Q: Two sequences are on the table. The target is MARHYSADLKGLWFVGDSKGDLQAALAVDAQPVLVLTGKGRKTMNGEVPTGTLIFDDLAAVAAELIHTSASLNN
The starting binder, a nanobody, is QVQLVESGGGLVQAGDSLRVSCAGSGFTFNYYSMGWFRQAPGKEREFVASIRYRGDTNYADSVRGRFTISRDNAESMMYLQMNSLKPEDTAVYYCAAMRRVSSSYYDEDLYDYWGQGTQVTVSS

Predicted complex (target, then binder):
């Protein structure tokens, strides 16, 4: 398990497929991210917190993170 | 309820510039990827440009270097600056919004919300 010296979770992505996952993200001020695999399509049909980012799957999330990291390392 | 309303279309001459706008309401604009599509008479609707929730942009080859898409999340506005207009740019221009984040920015089937369009006519 990696250890962090910072306790600031703002801007960190909390990825899940359920309402509980999205609520957990909000509880720690993280960015809620919903994937549509697993329970995700069912979760999307219900209430999803305002500001949730929605992706088809974890591969799409990973691709987005790689793209964002490449832009920041420019 | 979600609404997208285009404006700024008109009749211009080849070589002119024109800026079309899209006003969004009923959703939190900054979490959506936005796009412009266009449809000329007798043709299928085609992708023009997109701007993702983070602001990175993509363009159809036919408009790259001439058109610039931008967004103002605070005002819930998206813009398309169209320079060096050609008669083949004549079309109804549609604003569209995609709730999910996808690399398939050109696929109109992934866009959940659409405006009614604004006419751009470029005379020779």
């Amino acid at each position: 398990m990696a250890r962090h010296y910072s306790a600031d979770l703002k801007g960190l992505w909390f990825v899940g497929d359920s309402k509980g996952d999205l609520q957990a993200a909000l509880a720690v001020d993280a960015q809620p991210v919903l994937v549509l695999t697993g329970k995700g399509r069912k979760t999307m049909n219900g209430e999803v917190p305002t500001g949730t980012l929605i992706f088809d799957d974890l591969a799409a999330v990973a691709a987005e993170l790689i793209h964002t990291s490449a832009s920041l390392n420019n | 309820q979600v609404q997208l309303v285009e404006s700024g279309g008109g009749l211009v001459q080849a070589g002119d510039s024109l800026r079309v706008s899209c006003a969004g309401s009923g959703f939190t604009f900054n979490y959506y990827s936005m796009g412009w599509f266009r449809q000329a008479p007798g043709k299928e609707r085609e992708f023009v440009a997109s701007i993702r929730y983070r602001g990175d942009t993509n363009y159809a080859d036919s408009v790259r270097g001439r058109f610039t898409i931008s967004r103002d999340n605070a005002e819930s506005m998206m813009y398309l600056q169209m320079n060096s207009l050609k008669p083949e740019d004549t079309a109804v221009y549609y604003c569209a919004a995609m709730r999910r984040v996808s690399s398939s920015y050109y696929d109109e089937d992934l866009y959940d919300y659409w405006g009614q369009g604004t006419q751009v006519t470029v005379s020779s």
What is the target?

A: It is D,D-heptose 1,7-bisphosphate phosphatase from the Pseudomonas syringae group, possibly one domain of it. The enzyme removes a phosphate from a sugar used to build bacterial lipopolysaccharide. The binding effects discussed here are plausible but only predicted, and the structures are computed too; nothing is measured.

Q: Where does the nanobody sit?

A: On a patch of the target made of strand residues Trp13, Gln31, Leu53, Ile54 and Phe55, loop residues Leu36, Thr50, Gly51, Thr52 and Asp56, and helix residues Glu64, His67 and Thr68. It is a mix of greasy surface, exposed backbone and two acids. In the starting binder, CDR2 faces the helix: Arg52 and Arg54 form salt bridges with target Glu64, and Tyr53 hydrogen-bonds to it. CDR3 covers the strand and Asp56, with Val101 pairing backbone to backbone with target Ile54. This binder is the first reference; a mutant replaces it only if it is predicted to bind better.

Q: Does p.Tyr31Asn + p.Tyr32Arg, both in CDR1, strengthen or weaken the complex with the target?

A: Neither, by prediction, so the reference stays. Tyr31 lies against target Gly51. Asn31 does too, reaches Leu53, and adds a side-chain hydrogen bond to Gly51's backbone. Position 32 has no lasting contact before or after. Elsewhere, binder Arg99 gains a hydrogen bond to Met44's backbone but leaves Ile54. The gains and losses may simply cancel.

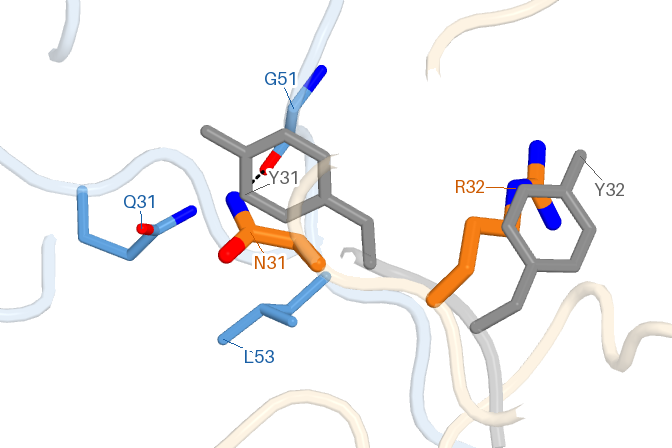
Close-up of p.Tyr31Asn + p.Tyr32Arg, with the old side chains in gray, the new ones in orange and target residues Gln31, Gly51 and Leu53 in blue. Dashes in these pictures mark polar contacts in a single prediction; the discussion ignores those that don't recur across predictions.

Q: Weaker or stronger: the binder with p.Asn30Arg + p.Arg99Leu + p.Asp109Ser?

A: Weaker, the model predicts, and the reference stays. Arg99, in CDR3, hydrogen-bonds to the backbone of target Thr52 and rests on Ile54. A leucine side chain can rest on Ile54 but cannot make that hydrogen bond. Asn30 and Asp109 have no lasting contact to lose. The mutant's placement is uncertain, so the contacts don't show which mutation costs most.

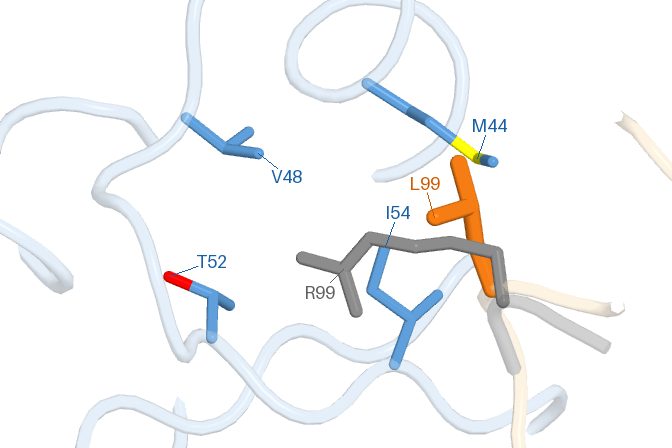
Close-up of p.Arg99Leu near target residues Met44, Val48, Thr52 and Ile54.

Q: Is the p.Asn30Arg + p.Tyr31Asn variant an upgrade or a downgrade?

A: Neither; it is predicted to be a sideways move, and the reference stays. Arg30 finds no lasting partner on the target, just like Asn30. Asn31 again swaps the tyrosine ring for a smaller side chain that hydrogen-bonds to Gly51's backbone while touching Gly51 and Leu53. Losing the ring and gaining the hydrogen bond may roughly balance here.

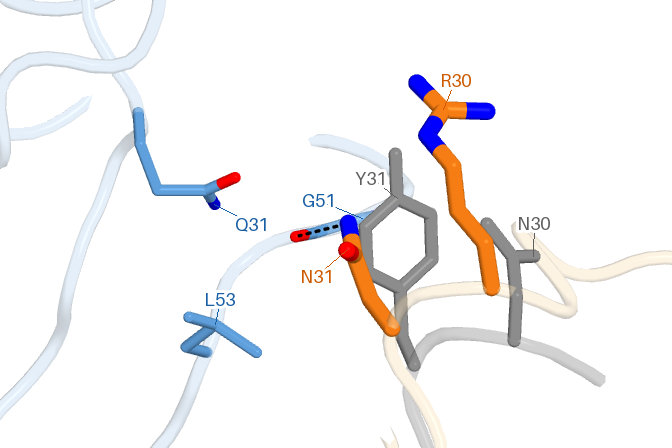
Close-up of p.Tyr31Asn + p.Asn30Arg, with target residues Gln31, Gly51 and Leu53.

Q: Does p.Arg54Lys + p.Arg99Gly + p.Arg100His improve the affinity?

A: No, predicted affinity drops sharply, and the reference stays. Arg54 bridges to target Glu64 and both touches and hydrogen-bonds Thr68. Arg99 holds Thr52's backbone and Ile54, while Arg100 bridges to Asp56 and touches Ile54, with target Arg41 uncomfortably near. Lys54 keeps its charge, but Gly99 has no side chain and His100 is at best weakly charged. That loss of reach and charge in CDR3 probably hurts, though the model finds no dependable placement and the three mutations can't be separated.

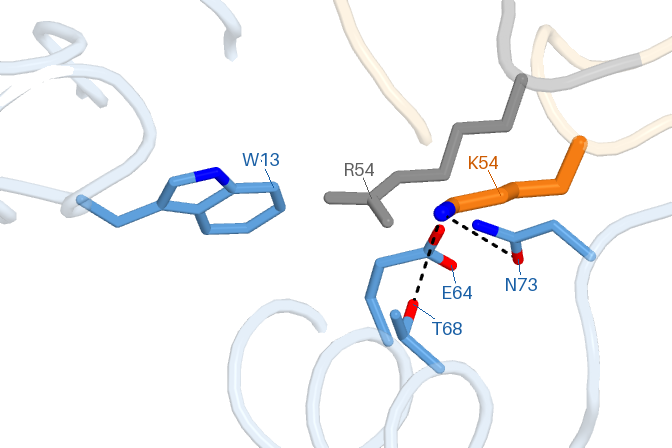
Close-up of p.Arg54Lys, with target residues Trp13, Glu64, Thr68 and Asn73.

Q: Should I expect p.Tyr32Arg + p.Ser33Gly + p.Arg99Leu to leave binding intact, or change it?

A: Change it, for the better, according to the prediction; this mutant becomes the new reference. Arg32 now hydrogen-bonds to the backbone of target Thr52, which Tyr32 does not touch. Leu99 gives up Arg99's own hydrogen bond there and lies against Met44 and Ile54. Position 33 makes no lasting contact either way, and Val101 gains Leu53. A greasy side chain at 99 plausibly suits those greasy neighbors, but the three mutations are not tested apart.

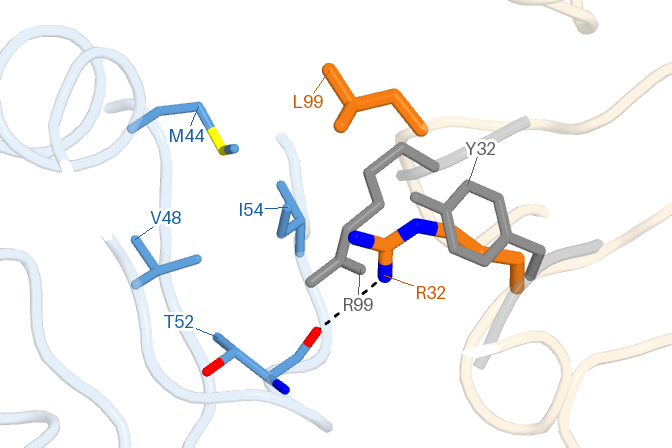
Close-up of p.Arg99Leu + p.Tyr32Arg, with target residues Met44, Val48, Thr52 and Ile54.

Q: Does p.Thr28Leu + p.Tyr53Val strengthen or weaken the complex?

A: It weakens it, by prediction, so the reference stays. Thr28, in CDR1, only grazes target Thr50 and Gly51; Leu28 presses on Leu36 and Asp56, and its backbone hydrogen-bonds to Asp56. In CDR2, Tyr53 covers Leu53 and Glu64 and hydrogen-bonds to Glu64, whereas Val53 merely brushes Met44. Valine has no polar group to replace that hydrogen bond, a likely cost. The whole binder also sits differently, which blurs the comparison.

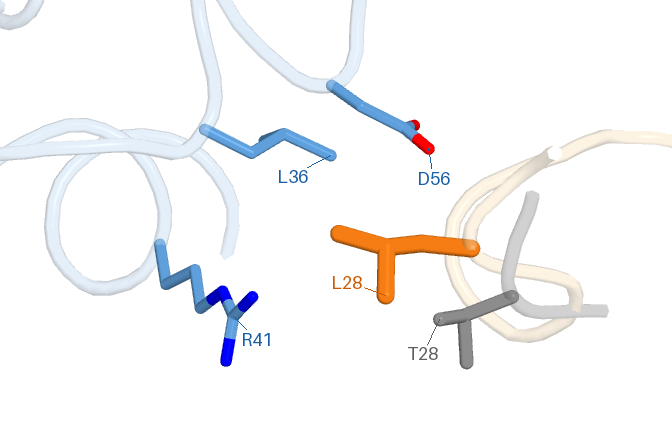
Close-up of p.Thr28Leu, with the old binder laid onto the new pose and target residues Leu36, Arg41 and Asp56 drawn.

Q: Weaker or stronger: the binder with p.Tyr31Asn + p.Met98Ala?

A: Stronger, the model predicts, and it becomes the new reference. Tyr31 rests on target Gly51 and Leu53; Asn31 keeps both contacts and adds a side-chain hydrogen bond to Gly51's backbone. Position 98, in CDR3, has no lasting contact before or after, and Leu99 loses its hold on Ile54. The added hydrogen bond is a reasonable explanation, though a contribution from Ala98 can't be excluded.

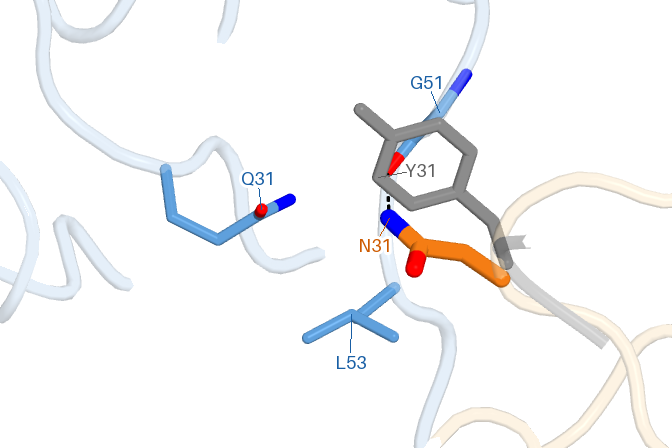
Close-up of p.Tyr31Asn, with target residues Gln31, Gly51 and Leu53.

Q: Is p.Asn30Arg + p.Tyr106Asp an upgrade or a downgrade?

A: A downgrade, by prediction; the reference stays. Asn30 only skims target Gly51, and Arg30 does not hold even that. Position 106, in CDR3, has no lasting contact with either residue. The other visible change is that Val101 no longer touches Leu53. These small differences don't really explain the result.

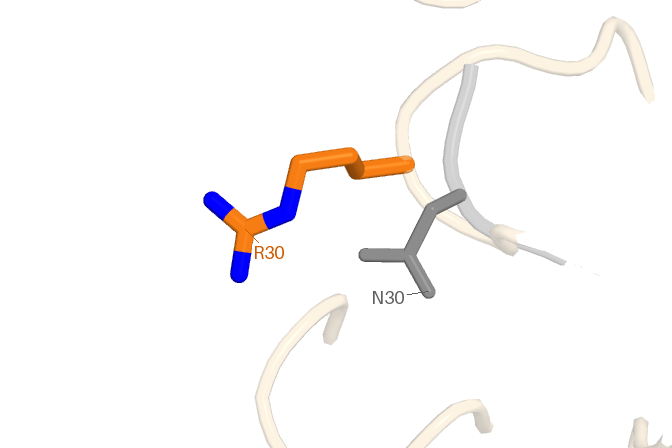
Close-up of p.Asn30Arg, with no target residue close enough to be drawn.

Q: Does p.Tyr53Arg + p.Leu99Ile improve the affinity?

A: No, predicted affinity falls a long way, and the reference stays. Tyr53 lies over target Leu53 and Glu64 and hydrogen-bonds to Glu64. Arg53 still touches Leu53 and forms a salt bridge with Glu64. Ile99 rests on Ile54 more firmly than Leu99 does, and Val101 picks up Glu64, but Arg32 loses its hydrogen bond to Thr52's backbone. That loss may be part of the cost; on paper, the local contacts at 53 and 99 look sound.

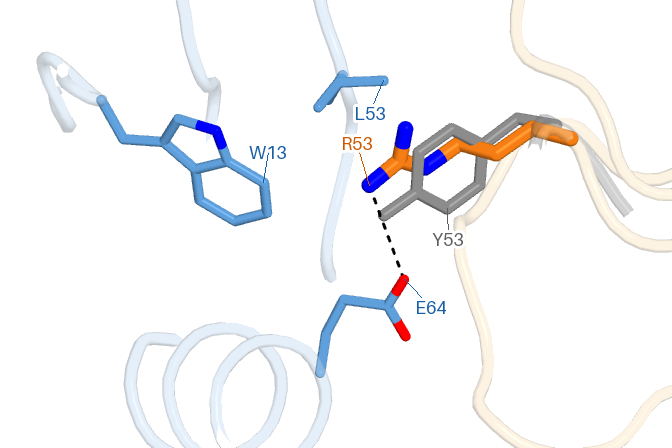
Close-up of p.Tyr53Arg, with target residues Trp13, Leu53 and Glu64.

Q: Should I expect p.Asn31His + p.Arg100Phe to leave binding intact, or change it?

A: Change it, much for the worse, by prediction; the reference stays. His31 still touches target Gly51 but loses Leu53 and the hydrogen bond to Gly51's backbone. Arg100 touches Leu36 and bridges to Asp56. Phe100 spreads over Leu36, Met44 and Ile54, and Leu99 regains Ile54, yet the salt bridge is gone. Phenylalanine has no charge to offer Asp56, and the extra greasy contact apparently doesn't make up for what the pair loses.

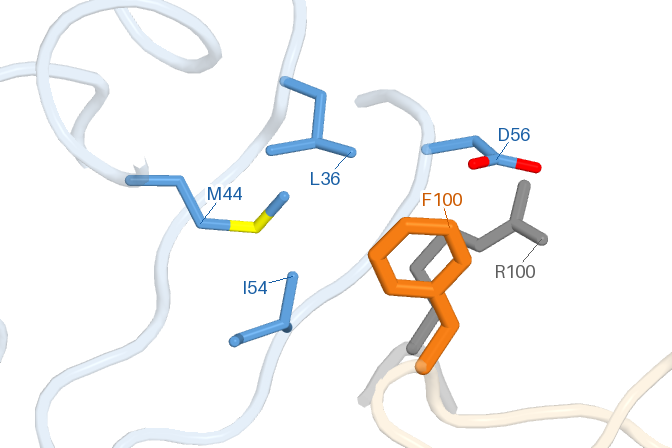
Close-up of p.Arg100Phe, with target residues Leu36, Met44, Ile54 and Asp56.

Q: Does p.Thr28Ser + p.Arg100Lys strengthen or weaken the complex?

A: It strengthens it, the prediction says, and becomes the new reference. Lys100 keeps Arg100's contact with target Leu36 and its salt bridge with Asp56, and also lies closer along Asp56. Ser28 only grazes Thr50, where Thr28 rests on it. Keeping a positive charge opposite Asp56 is probably important, but the contacts change too little to account fully for the gain.

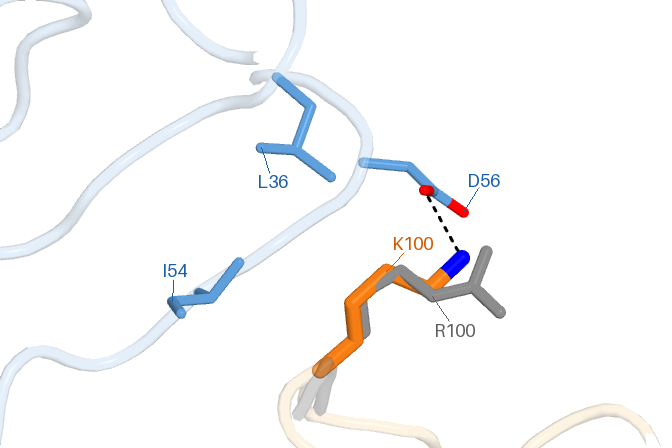
Close-up of p.Arg100Lys, with target residues Leu36, Ile54 and Asp56.

Q: Weaker or stronger: the binder with p.Arg32Val + p.Tyr53Trp?

A: Far weaker, by prediction, so the reference stays. Trp53 keeps all of Tyr53's contacts: target Trp13, Leu53 and Glu64, including the hydrogen bond to Glu64. Val32 loses Arg32's hydrogen bond to Thr52's backbone, which its greasy side chain cannot make. Asn31 also loses a hydrogen bond to target Gln31, and Val101 loses Leu53, while Arg54 gains a salt bridge with Glu64. The contacts point toward position 32 as the weak spot, without proving it.

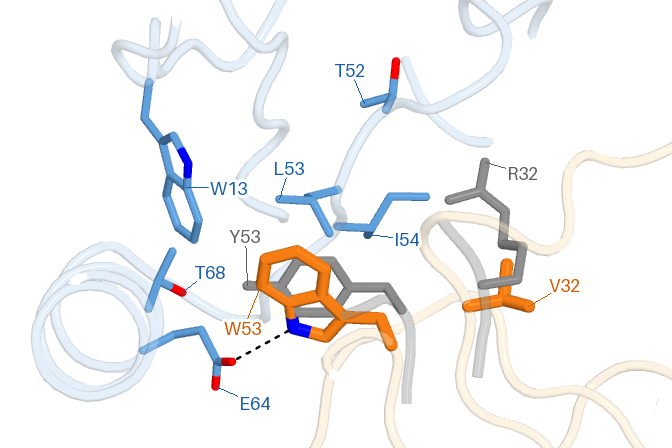
Close-up of p.Tyr53Trp + p.Arg32Val, with target residues Trp13, Thr52, Leu53, Ile54, Glu64 and Thr68.

Q: Is p.Asn30Glu + p.Leu99Arg + p.Lys100Arg an upgrade or a downgrade?

A: A downgrade, the model predicts; the reference stays. Glu30 rests on target Gly51, which Asn30 only skims. Arg99 touches Met44 and hydrogen-bonds to its backbone, where Leu99 just grazes Ile54. Arg100 keeps Leu36 and the salt bridge with Asp56. Elsewhere, Asn31 loses Gln31 and Tyr53 loses Trp13. Those losses may outweigh the new contacts; charge at 100 is preserved, so it is not the obvious culprit.

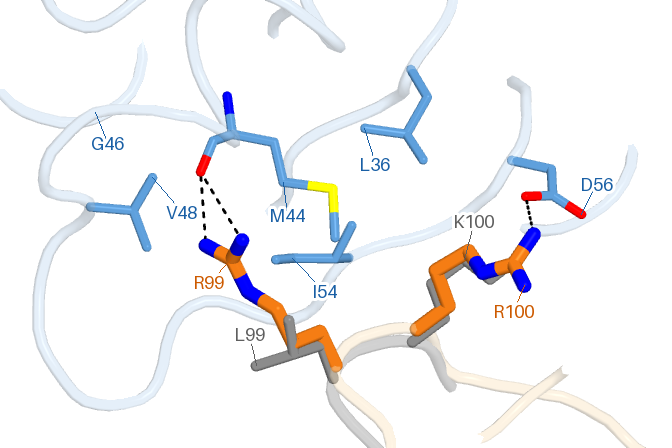
Close-up of p.Lys100Arg + p.Leu99Arg, with target residues Leu36, Met44, Gly46, Val48, Ile54 and Asp56.

Q: Does p.Arg52Val + p.Lys100Asn improve the affinity?

A: No, predicted affinity drops steeply, and the reference stays. Arg52, in CDR2, forms a salt bridge with target Glu64, and Lys100 forms one with Asp56. Valine and asparagine are both uncharged, so neither bridge can survive, which likely explains much of the fall. The model can't place this mutant reliably, and the two losses aren't separated.

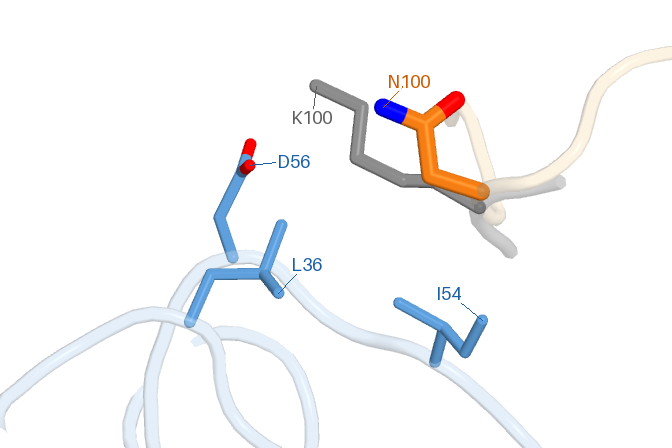
Close-up of p.Lys100Asn, with the variant laid onto the earlier design's pose and target residues Leu36, Ile54 and Asp56 drawn.

Q: Should I expect p.Ser28Thr + p.Arg32Glu + p.Arg54Ser to leave binding intact, or change it?

A: Change it, greatly for the worse, by prediction; the reference stays. Ser28 only grazes target Thr50, so little is at stake there. Arg32 hydrogen-bonds to Thr52's backbone, and Arg54 lies against Thr68. Glu32 reverses the charge, and Ser54 is much too short to cover what arginine covers. Either could hurt, but the mutant has no trustworthy placement to settle the matter.

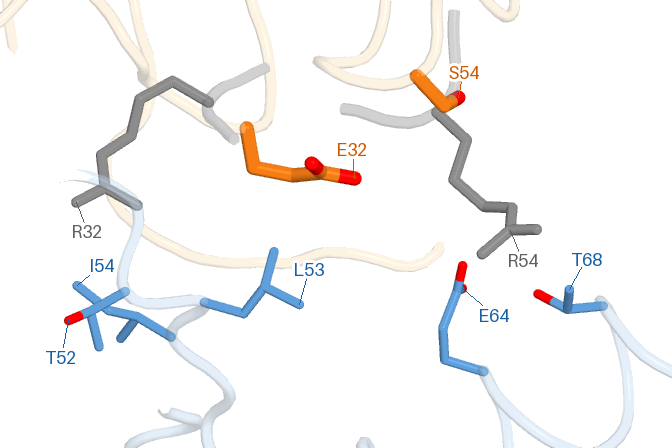
Close-up of p.Arg32Glu + p.Arg54Ser, with the variant laid onto the earlier design's pose and target residues Thr52, Leu53, Ile54, Glu64 and Thr68 drawn.

Q: Does p.Asn31Tyr + p.Arg32Tyr strengthen or weaken the complex?

A: It weakens it, by prediction, and the reference stays. Tyr31 still rests on target Gly51 and Leu53 but loses Asn31's hydrogen bonds to Gln31 and to Gly51's backbone. Tyr32 loses Arg32's hydrogen bond to Thr52's backbone and finds no lasting replacement. The binder shifts slightly: Arg54 gains a salt bridge with Glu64, while Tyr53 leaves Trp13. The lost CDR1 hydrogen bonds are the likeliest cause.

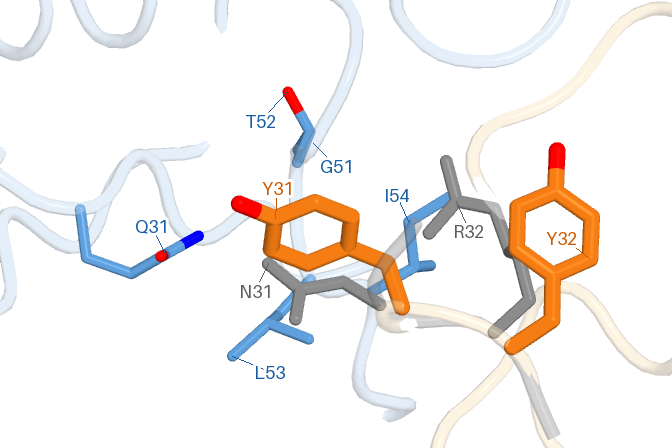
Close-up of p.Asn31Tyr + p.Arg32Tyr, with target residues Gln31, Gly51, Thr52, Leu53 and Ile54.

Q: Which design is best overall?

A: The last reference, the one with Ser28 and Lys100. It differs from the start by p.Thr28Ser + p.Tyr31Asn + p.Tyr32Arg + p.Ser33Gly + p.Met98Ala + p.Arg99Leu + p.Arg100Lys, and is predicted to bind far better. Its sequence is QVQLVESGGGLVQAGDSLRVSCAGSGFSFNNRGMGWFRQAPGKEREFVASIRYRGDTNYADSVRGRFTISRDNAESMMYLQMNSLKPEDTAVYYCAAALKVSSSYYDEDLYDYWGQGTQVTVSS

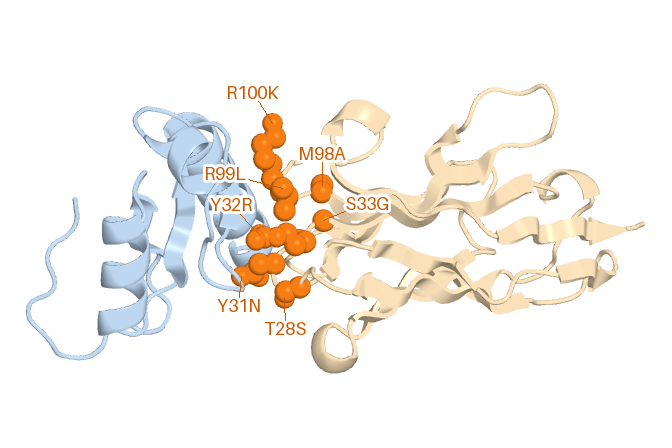
The whole final complex, with the target in pale blue, the binder in pale orange and the side chains that differ from the start as orange spheres.

Q: What does this target want from a binder?

A: The predictions favor polar side chains in CDR1 that reach exposed backbone: Asn31 for target Gly51 and Arg32 for Thr52. Replacing either accompanies a loss, though always alongside other mutations, and both gains depend on the surrounding design.

In CDR2, they favor a positive charge at 52 for Glu64 and tyrosine at 53, which combines a ring for Trp13 and Leu53 with a hydrogen bond to Glu64. Valine, arginine and tryptophan at 53 all appear in weaker mutants, but tryptophan keeps the contacts, so its partner may be to blame. Arg54 seems worth keeping, on thinner evidence.

In CDR3, position 100 wants a positive charge for Asp56: histidine, phenylalanine and asparagine all come with large losses. Lysine looks at least as good as arginine. Val101, never mutated, supplies backbone pairing with Ile54 and greasy contact with Leu53 and Phe55. Leucine at 99 is acceptable in the best design, but its value is unclear, since it also appears in a weaker mutant.

What to avoid is uncharged side chains at 52 or 100, and the loss of hydrogen bonding at 31 or 32. Mutating Asn30 brings no predicted gain in any combination tried, and a bulky leucine at 28 comes with a different, weaker pose.